# Reshaping a minibinder against a response regulatory domain

The surface this minibinder covers is mostly helical, with aromatic and other greasy side chains set among polar and charged ones. It belongs to a response regulatory domain-containing protein from the FCB group of bacteria. All structures here are models, so every effect on binding is a prediction rather than a measurement.

Target sequence: MAKLLVVDDNQSICQLIHGFFSDLKGHTVYTTNVPTEAPDLVREHNPDLALLDIVMPDIHGIDLLKQLREIKRELKAITITAVDDEDIAREAMERRAVEYVTKPLHLNYLDTQVTFQLMS

Starting binder: SREELFARLKRYAKDRDPRLYRFIEELEDADRRGERREIISAAKRFARDERRRRGPDSEELQELFDFVRDAVREILRR

Backbone model:
Amino acid sequence: MAKLLVVDDNQSICQLIHGFFSDLKGHTVYTTNVPTEAPDLVREHNPDLALLDIVMPDIHGIDLLKQLREIKRELKAITITAVDDEDIAREAMERRAVEYVTKPLHLNYLDTQVTFQLMS
Amino acid sequence: SREELFARLKRYAKDRDPRLYRFIEELEDADRRGERREIISAAKRFARDERRRRGPDSEELQELFDFVRDAVREILRR
Repeated sequence: MAKLLVVDDNQSICQLIHGFFSDLKGHTVYTTNVPTEAPDLVREHNPDLALLDIVMPDIHGIDLLKQLREIKRELKAITITAVDDEDIAREAMERRAVEYVTKPLHLNYLDTQVTFQLMS
Repeated sequence: SREELFARLKRYAKDRDPRLYRFIEELEDADRRGERREIISAAKRFARDERRRRGPDSEELQELFDFVRDAVREILRR
């Protein structure tokens, strides 16, 4: 089982992901609705994988990921993006070597991608 | 044995889906070459492609993902 960090300004998304991965899949899950807390959470908890919303009011998830990787270089990540941007987001994320999933969240697919990231 | 694992995975896939069968063959070839990262990369691509082809909420897709996750986990076990 792994340690997951979830950064999303939508508390309902954080609660959904926490319930699924903590209660059903047995991971340790840390969540924050405040992106500026994420670096401290990485320092404190050393998560194996971050789930980052790509668009938040004060910061883009890609820029946050760069900040987090200054703390933990090998931090694995999946970004969460809007469905209507899927093809454009996919091409951009593949060039930056970042995995992504689309909203609305389909938890079995997310679990599959989380599993593959943790295996890598 | 690894040979028995791939025979079982291929038998399962042959009964269900030619795309899954070819995917298992791809994994077998990568495993023979010791290419752990290729196995994971192929699995990510296969899952993404099948989700796009089948749509995100089919019951058959969920079963497919469970099989693929379990297969990759078994292949990469020490």

The binder lays its third and fourth helices against the target, around the target's Tyr109, Thr112, Phe116 and Met119. Each step mutates the binder and compares the result with the reference, the best design so far.

## R48Y, R69H and L76S

The binder's Arg48 forms a salt bridge with the target's Glu94. Arg69 pairs with Asp111, hydrogen-bonds to Thr112 and rests on Thr115 and Phe116, while Leu76 grazes Met119. What follows when all three change?

Predicted binding is greatly reduced, and the model finds no convincing placement. Losing both arginines' salt bridges is a plausible cause.

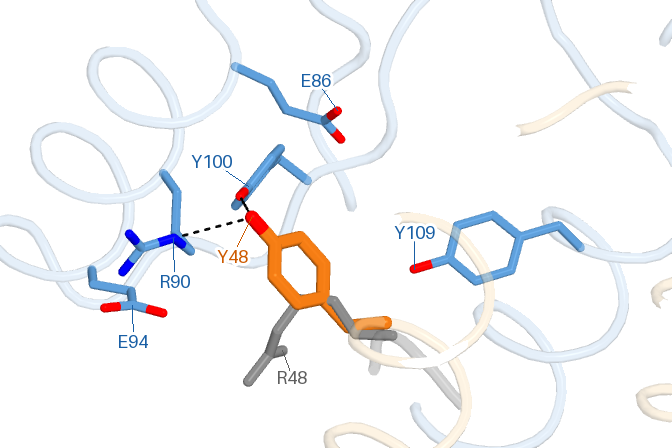
R48Y beside the target's Glu94 and Tyr100, with the old side chain gray, the new one orange and target residues blue. Here and below, any dashes link polar atoms that lie close in one sampled model; the text counts only contacts that most of the models share.

## F65A and V72F

The binder's Phe65 lies on the target's Tyr109 and Thr112, and Val72 on Phe116 and Met119. Can an aromatic ring move from one site to the other?

The variant scores below the reference. Phe72 adds contact with the target's Thr115, but Ala65 offers only a backbone hydrogen bond to Thr112, and the binder's Ile40 leaves Phe116 and Met119. The new packing probably fails to repay what is lost.

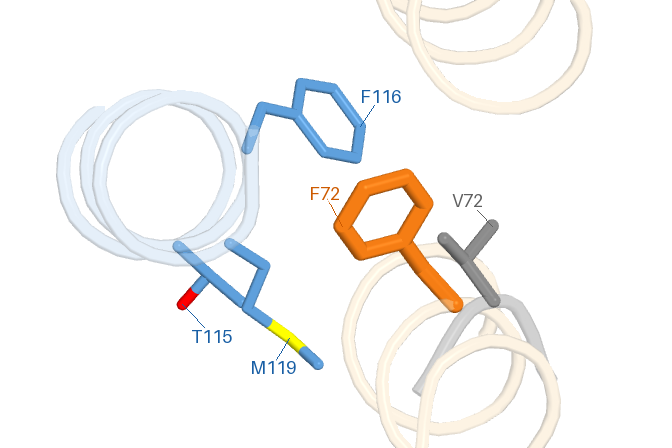
V72F with the target's Thr115, Phe116 and Met119.

## A47F and D57S

The binder's Ala47 sits just within reach of the target's Tyr109, Thr112, Gln113 and Phe116, while Asp57, in a loop, touches His106. How do a larger residue and a smaller one fare here?

The pair is predicted to be severely damaging, with no reliable binding geometry. Phenylalanine may overfill the space around position 47, though the loop mutation could also contribute.

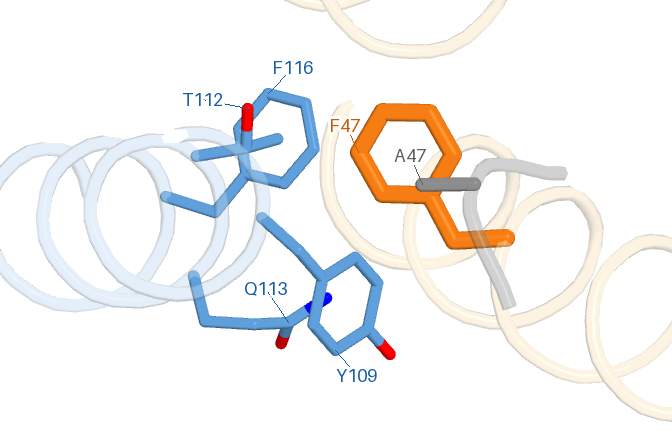
A47F with the target's Tyr109, Thr112, Gln113 and Phe116.

## K44Q and R51A

The binder's Lys44 pairs with the target's Glu99, leans on Phe116 and hydrogen-bonds to Gln117. Arg51 pairs with Glu86, bonds to Thr102 and touches Tyr109. What does removing both charges do?

Predicted binding is improved, and this becomes the reference. Gln44 keeps the Phe116 and Gln117 contacts and adds a backbone hydrogen bond to Gln113. Ala51 still meets Tyr109, and the binder's Arg48 trades Glu94 for packing on Met93. Shorter, neutral side chains may let the helix settle better, although neither mutation is tested alone.

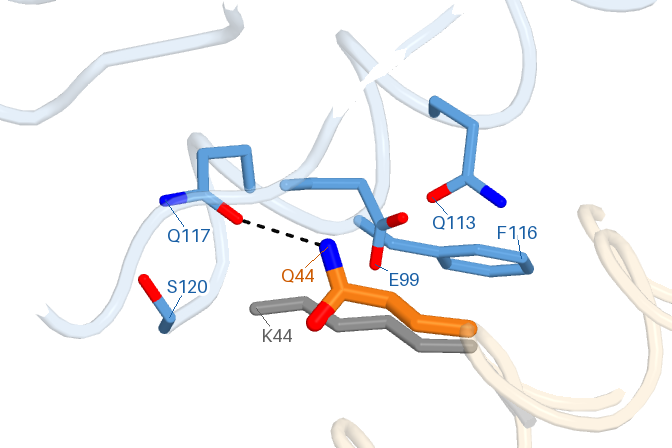
K44Q with the target's Glu99, Gln113, Phe116 and Gln117.

## Q44E, D66N and L76R

The binder's Gln44 now engages the target's Gln113, Phe116 and Gln117, while Asp66 and Leu76 merely brush Asn108 and Met119, respectively. How does rearranging charge play out?

This is expected to be a much weaker binder. Arg76 bonds to the backbone of the target's Met119 and Asn66 has no lasting partner. Glu44 keeps its hydrogen bonds but brings a negative charge close to the target's Glu99, so repulsion is a likely contributor.

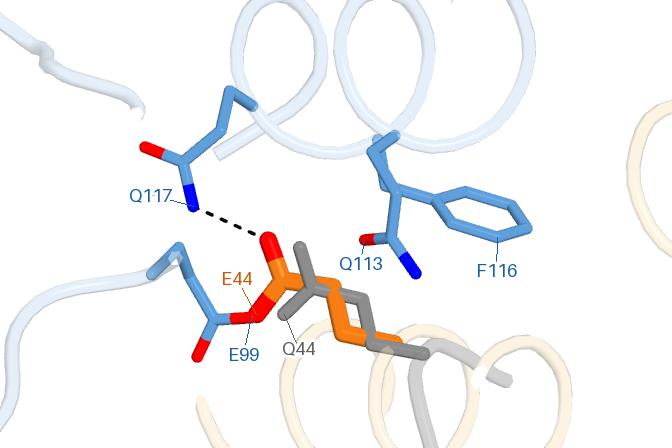
Q44E with the target's Glu99, Gln113, Phe116 and Gln117.

## V68K and V72E

Both binder valines rest on the target's Phe116, and Val72 also reaches Met119. What happens with charged residues in their place?

The design scores far below the reference and has no dependable docked arrangement. Burying charges against a greasy patch means stripping away their water, which probably explains the result.

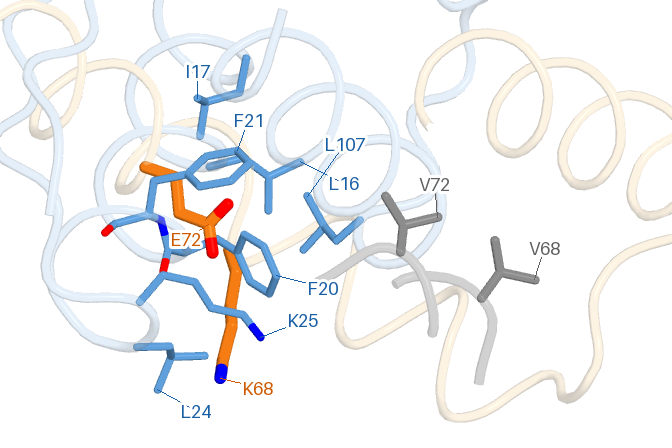
V72E and V68K laid onto the earlier design's pose, with target residues including Phe20, Phe21, Leu24 and Lys25.

## Q44W and V68Y

The binder's Gln44 and Val68 both touch the target's Phe116, and Gln44 also bonds to Gln113 and Gln117. What do aromatic replacements make of this site?

The variant is predicted to bind much more weakly. Trp44 lies against the target's Glu99 and Gln113 without the hydrogen bonds, and Tyr68 hardly reaches Phe116. The larger rings seem to fit poorly.

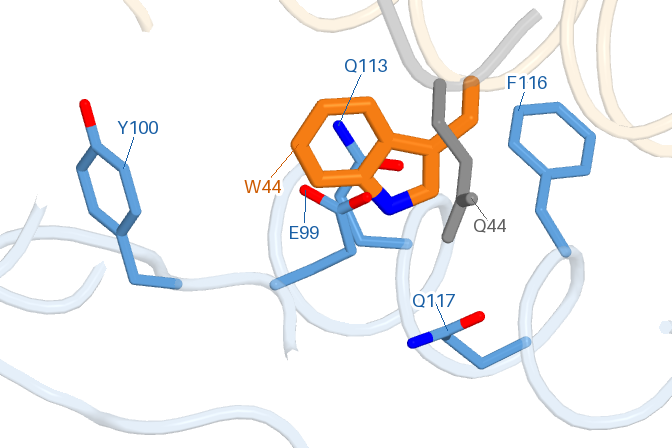
Q44W with the target's Glu99, Tyr100, Gln113, Phe116 and Gln117.

## I40Q and R69Y

The binder's Ile40 covers the target's Phe116, Met119 and Ser120. Arg69 bonds to Asn108 and Thr112 and lies along Thr115 and Phe116. What if the first turns polar and the second aromatic?

Predicted binding falls steeply, and the model cannot place the binder with confidence. Glutamine probably suits the greasy patch poorly, and tyrosine cannot reproduce arginine's flexible hydrogen bonding.

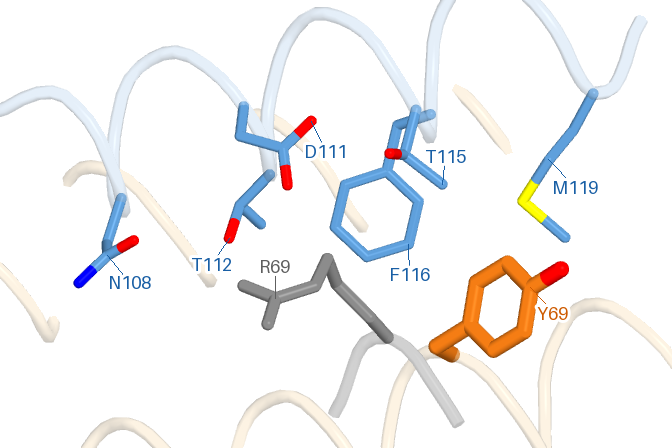
R69Y with the target's Asn108, Asp111, Thr112, Thr115 and Phe116.

## D66L and R69F

The binder's Asp66 skims the target's Asn108, and Arg69 hydrogen-bonds to both Asn108 and Thr112. How does a hydrophobic pair compare?

It scores well below the reference. Leu66 finds no stable contact, and Phe69 lies on the target's Thr115 and Met119 with the hydrogen bonds gone. This stretch appears to need a polar partner.

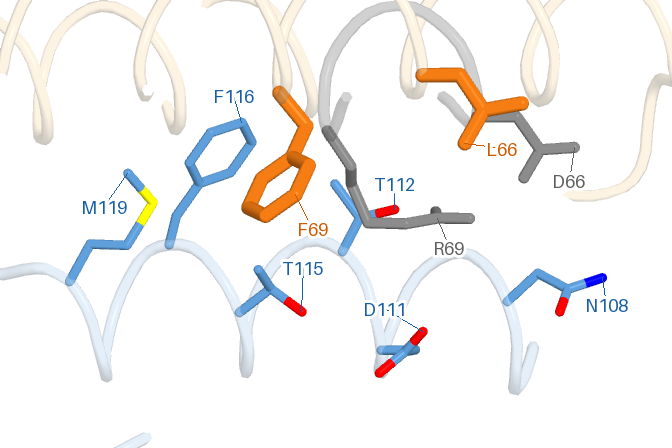
R69F and D66L with the target's Asn108, Thr112, Thr115 and Met119.

## D15G, D29E and R37E

The binder's Asp15, Asp29 and Arg37 make no sustained contact with the target. Does changing them matter?

Predicted binding is essentially unchanged, so the reference stays. The replacements also stay clear of the target, which probably explains why they are tolerated, although the binder's Phe65 loses touch with the target's Asn108.

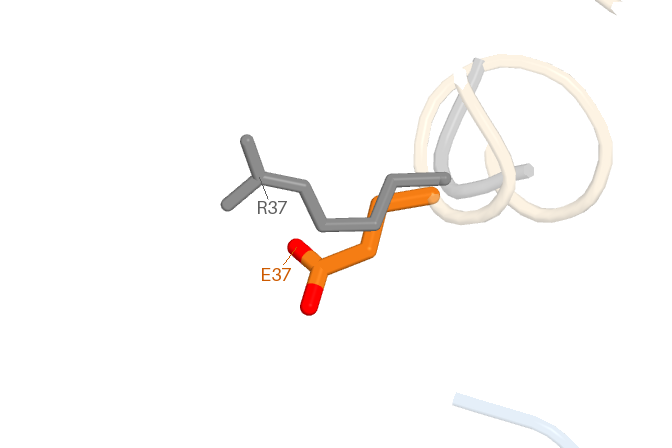
R37E, with no target residue close enough to be drawn.

## A43F and A47H

The binder's Ala43 touches the target's Phe116, and Ala47 lightly meets Tyr109, Thr112, Gln113 and Phe116. What comes of placing rings at both positions?

The mutations are predicted to be strongly damaging. Phe43 keeps the Phe116 contact, and His47 packs against Tyr109 and Thr112 and bonds to Gln113. However, the binder's Phe65 loses Asn108 and Tyr109, and Arg48 loses Met93. The added bulk seems to displace existing contacts.

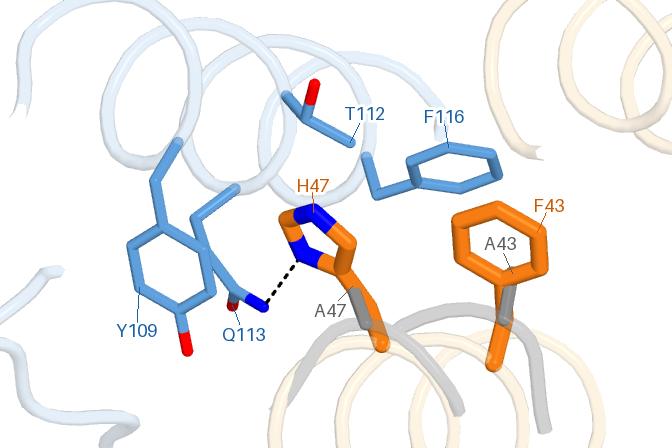
A47H and A43F with the target's Tyr109, Thr112, Gln113 and Phe116.

## I40P, A47E and R69F

The binder's Ile40 sits on the target's Phe116, Met119 and Ser120, Ala47 lies near Tyr109 and Gln113, and Arg69 bonds to Asn108 and Thr112. How does the interface respond to these replacements?

A far weaker binder is expected, and no trustworthy complex emerges. Proline may distort the helix, glutamate puts charge in a confined spot, and phenylalanine cannot make arginine's bonds. Any could be responsible.

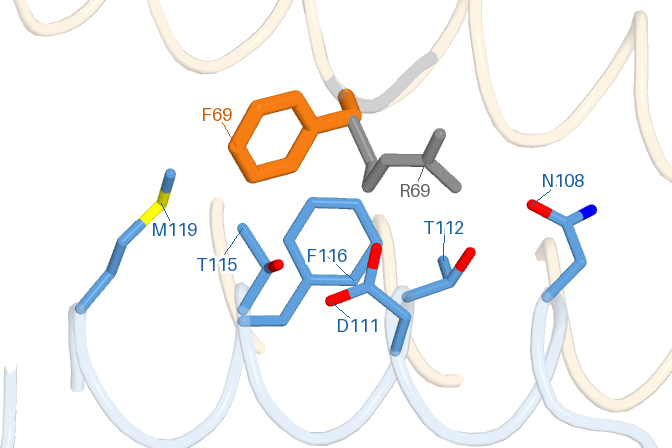
R69F laid onto the earlier design's pose, with the target's Asn108, Asp111, Thr112 and Thr115.

## R37E and V72M

The binder's Arg37 has no regular target partner, while Val72 contacts the target's Phe116 and Met119. What do a charge reversal and a longer hydrophobic residue bring?

The design is predicted to bind more tightly and becomes the reference. Met72 keeps both partners, and the binder's Arg36 gains a bond to the backbone of Met119, though Phe65 and Arg69 let go of Asn108. Glu37 stays off the target and was part of the neutral step earlier, so the flexible methionine is the likelier cause.

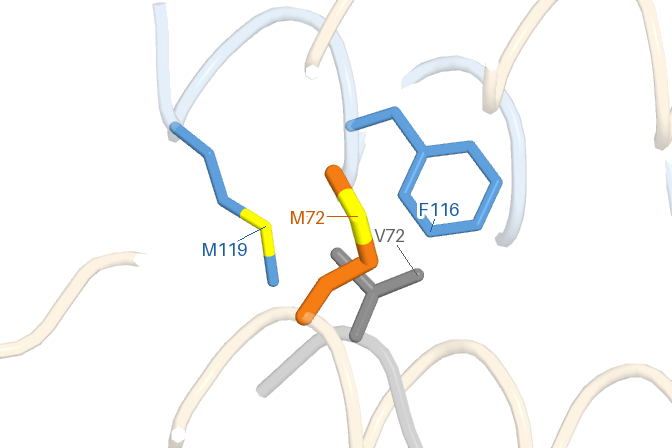
V72M with the target's Phe116 and Met119.

## Q44A, P56R and V68F

The binder's Gln44 bonds to the target's Gln113 and Gln117 and touches Glu99 and Phe116. Pro56 rests on His106, and Val68 on Phe116. What happens when one shrinks and two grow?

Predicted binding is sharply reduced. Arg56 bonds to the target's Thr102 and His106, and Phe68 still touches Phe116, but the binder's Asp57 leaves His106. Ala44 retains only a backbone bond to Gln113, so the missing glutamine side chain may account for part of the loss.

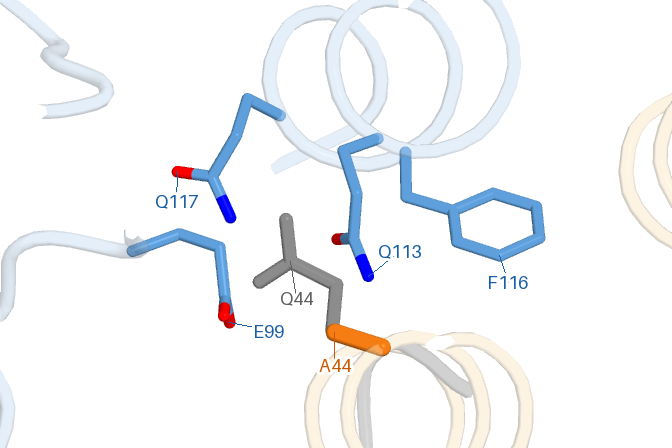
Q44A with the target's Glu99, Gln113, Phe116 and Gln117.

## A43Y, Q44A and R73F

The binder's Ala43 and Gln44 both meet the target's Phe116, with Gln44 also bonding to Gln113 and Gln117. Arg73 is at the fringe of Thr115 and Met119. How does this combination do?

It scores far below the reference, and its position on the target is uncertain. Crowding at position 43 and lost hydrogen bonds at 44 would both fit the earlier steps.

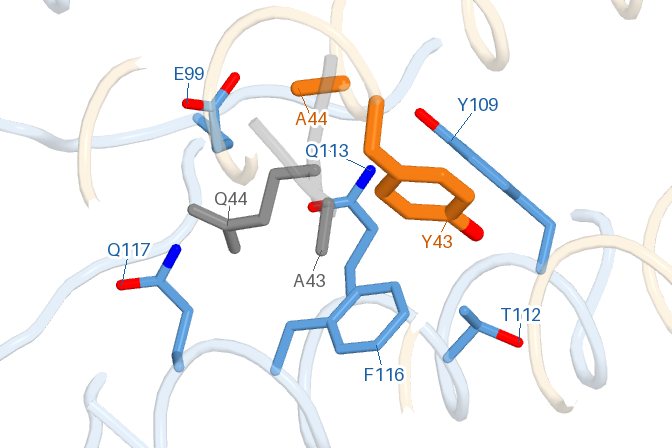
Q44A and A43Y with the target's Gln113, Phe116 and Gln117.

## R2N, L61A and V68L

The binder's Arg2 and Leu61 have no consistent target contact, and Val68 touches the target's Phe116. What is the effect of changing these three?

The set is predicted to be advantageous and becomes the reference. Asn2 and Ala61 stay off the target, and Leu68 only grazes Phe116, so their own contacts do not explain the gain. The binder's Gln62 and Arg69 gain hydrogen bonds to the target's Asn108, and Phe65 packs against it, while Arg52 loses a bond to Tyr100. The fourth helix may be settling differently.

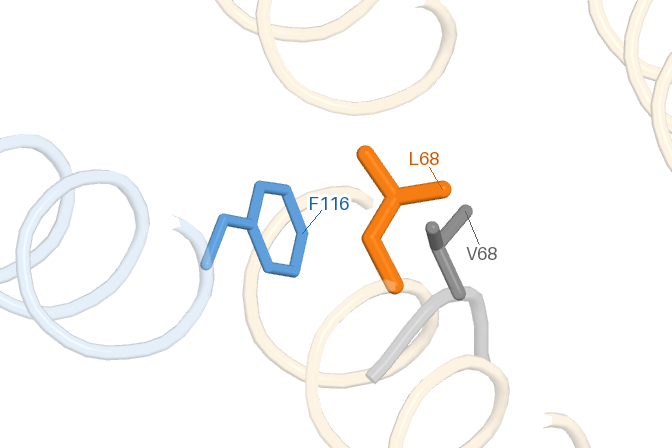
V68L with the target's Phe116.

## R52K, F65P and R69K

The binder's Arg52 pairs with the target's Glu86, and Phe65 covers Asn108, Tyr109 and Thr112. Arg69 bonds to Asn108 and Thr112 and pairs with Asp111. What do two lysines and a proline do here?

The variant is predicted to bind far more weakly. Lys52 and Pro65 have no persistent target contacts, and Lys69 keeps the Asp111 salt bridge but not the bonds to Asn108 and Thr112. Charge alone may be insufficient, and proline probably disturbs the helix as well.

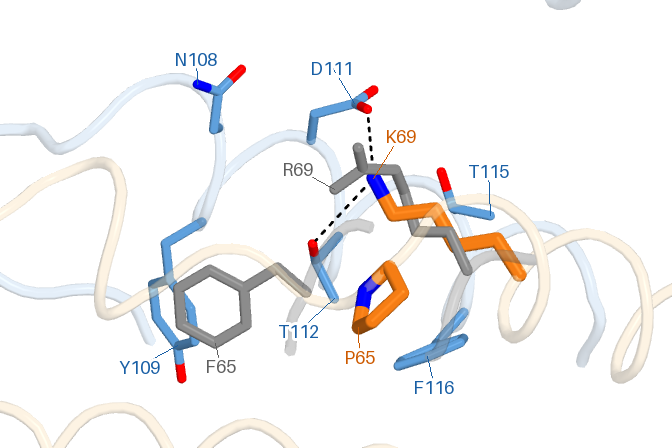
R69K and F65P with the target's Asn108, Tyr109, Asp111 and Thr112.

## What this target wants

The best design carries R2N, R37E, K44Q, R51A, L61A, V68L and V72M. It scores far above the starting binder, and its interface is modeled with confidence.

Final binder: SNEELFARLKRYAKDRDPRLYRFIEELEDADRRGEREEIISAAQRFARDEARRRGPDSEEAQELFDFLRDAMREILRR

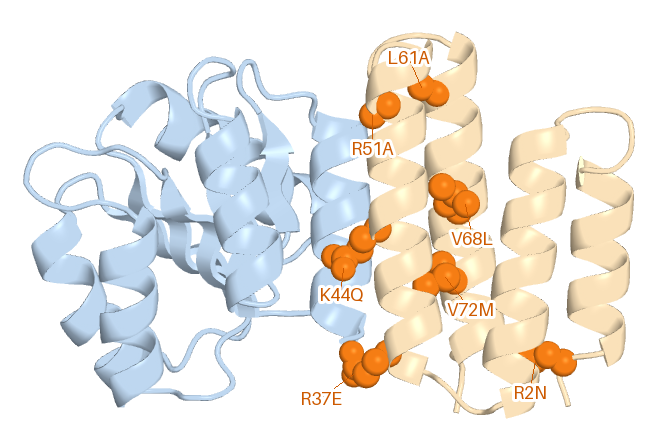
The final complex, with the target pale blue, the binder pale orange and side chains that differ from the start as orange spheres.

Because the mutations come in groups, each preference is an inference. The predictions favor nonaromatic, hydrophobic binder residues around the target's Phe116 and Met119: Ile40, Met72 and, more peripherally, Leu68. They favor small alanines at binder positions 43 and 47, and a neutral, hydrogen-bonding Gln44 facing the target's Gln113 and Gln117.

Around the target's Asn108, Tyr109, Asp111 and Thr112, the favored binder residues are an aromatic Phe65 and an Arg69 that supplies both charge and hydrogen bonds, supported by Gln62. At the edges, the binder's Arg48 and Arg52 pair with the target's Glu99 and Glu86, Ala51 touches Tyr109, and Pro56 and Asp57 meet His106.

The predictions argue against rings at binder positions 43, 44, 47 and 68, charges at 68 and 72, a negative charge facing the target's Glu99, prolines within the contacting helices, and replacing Arg69.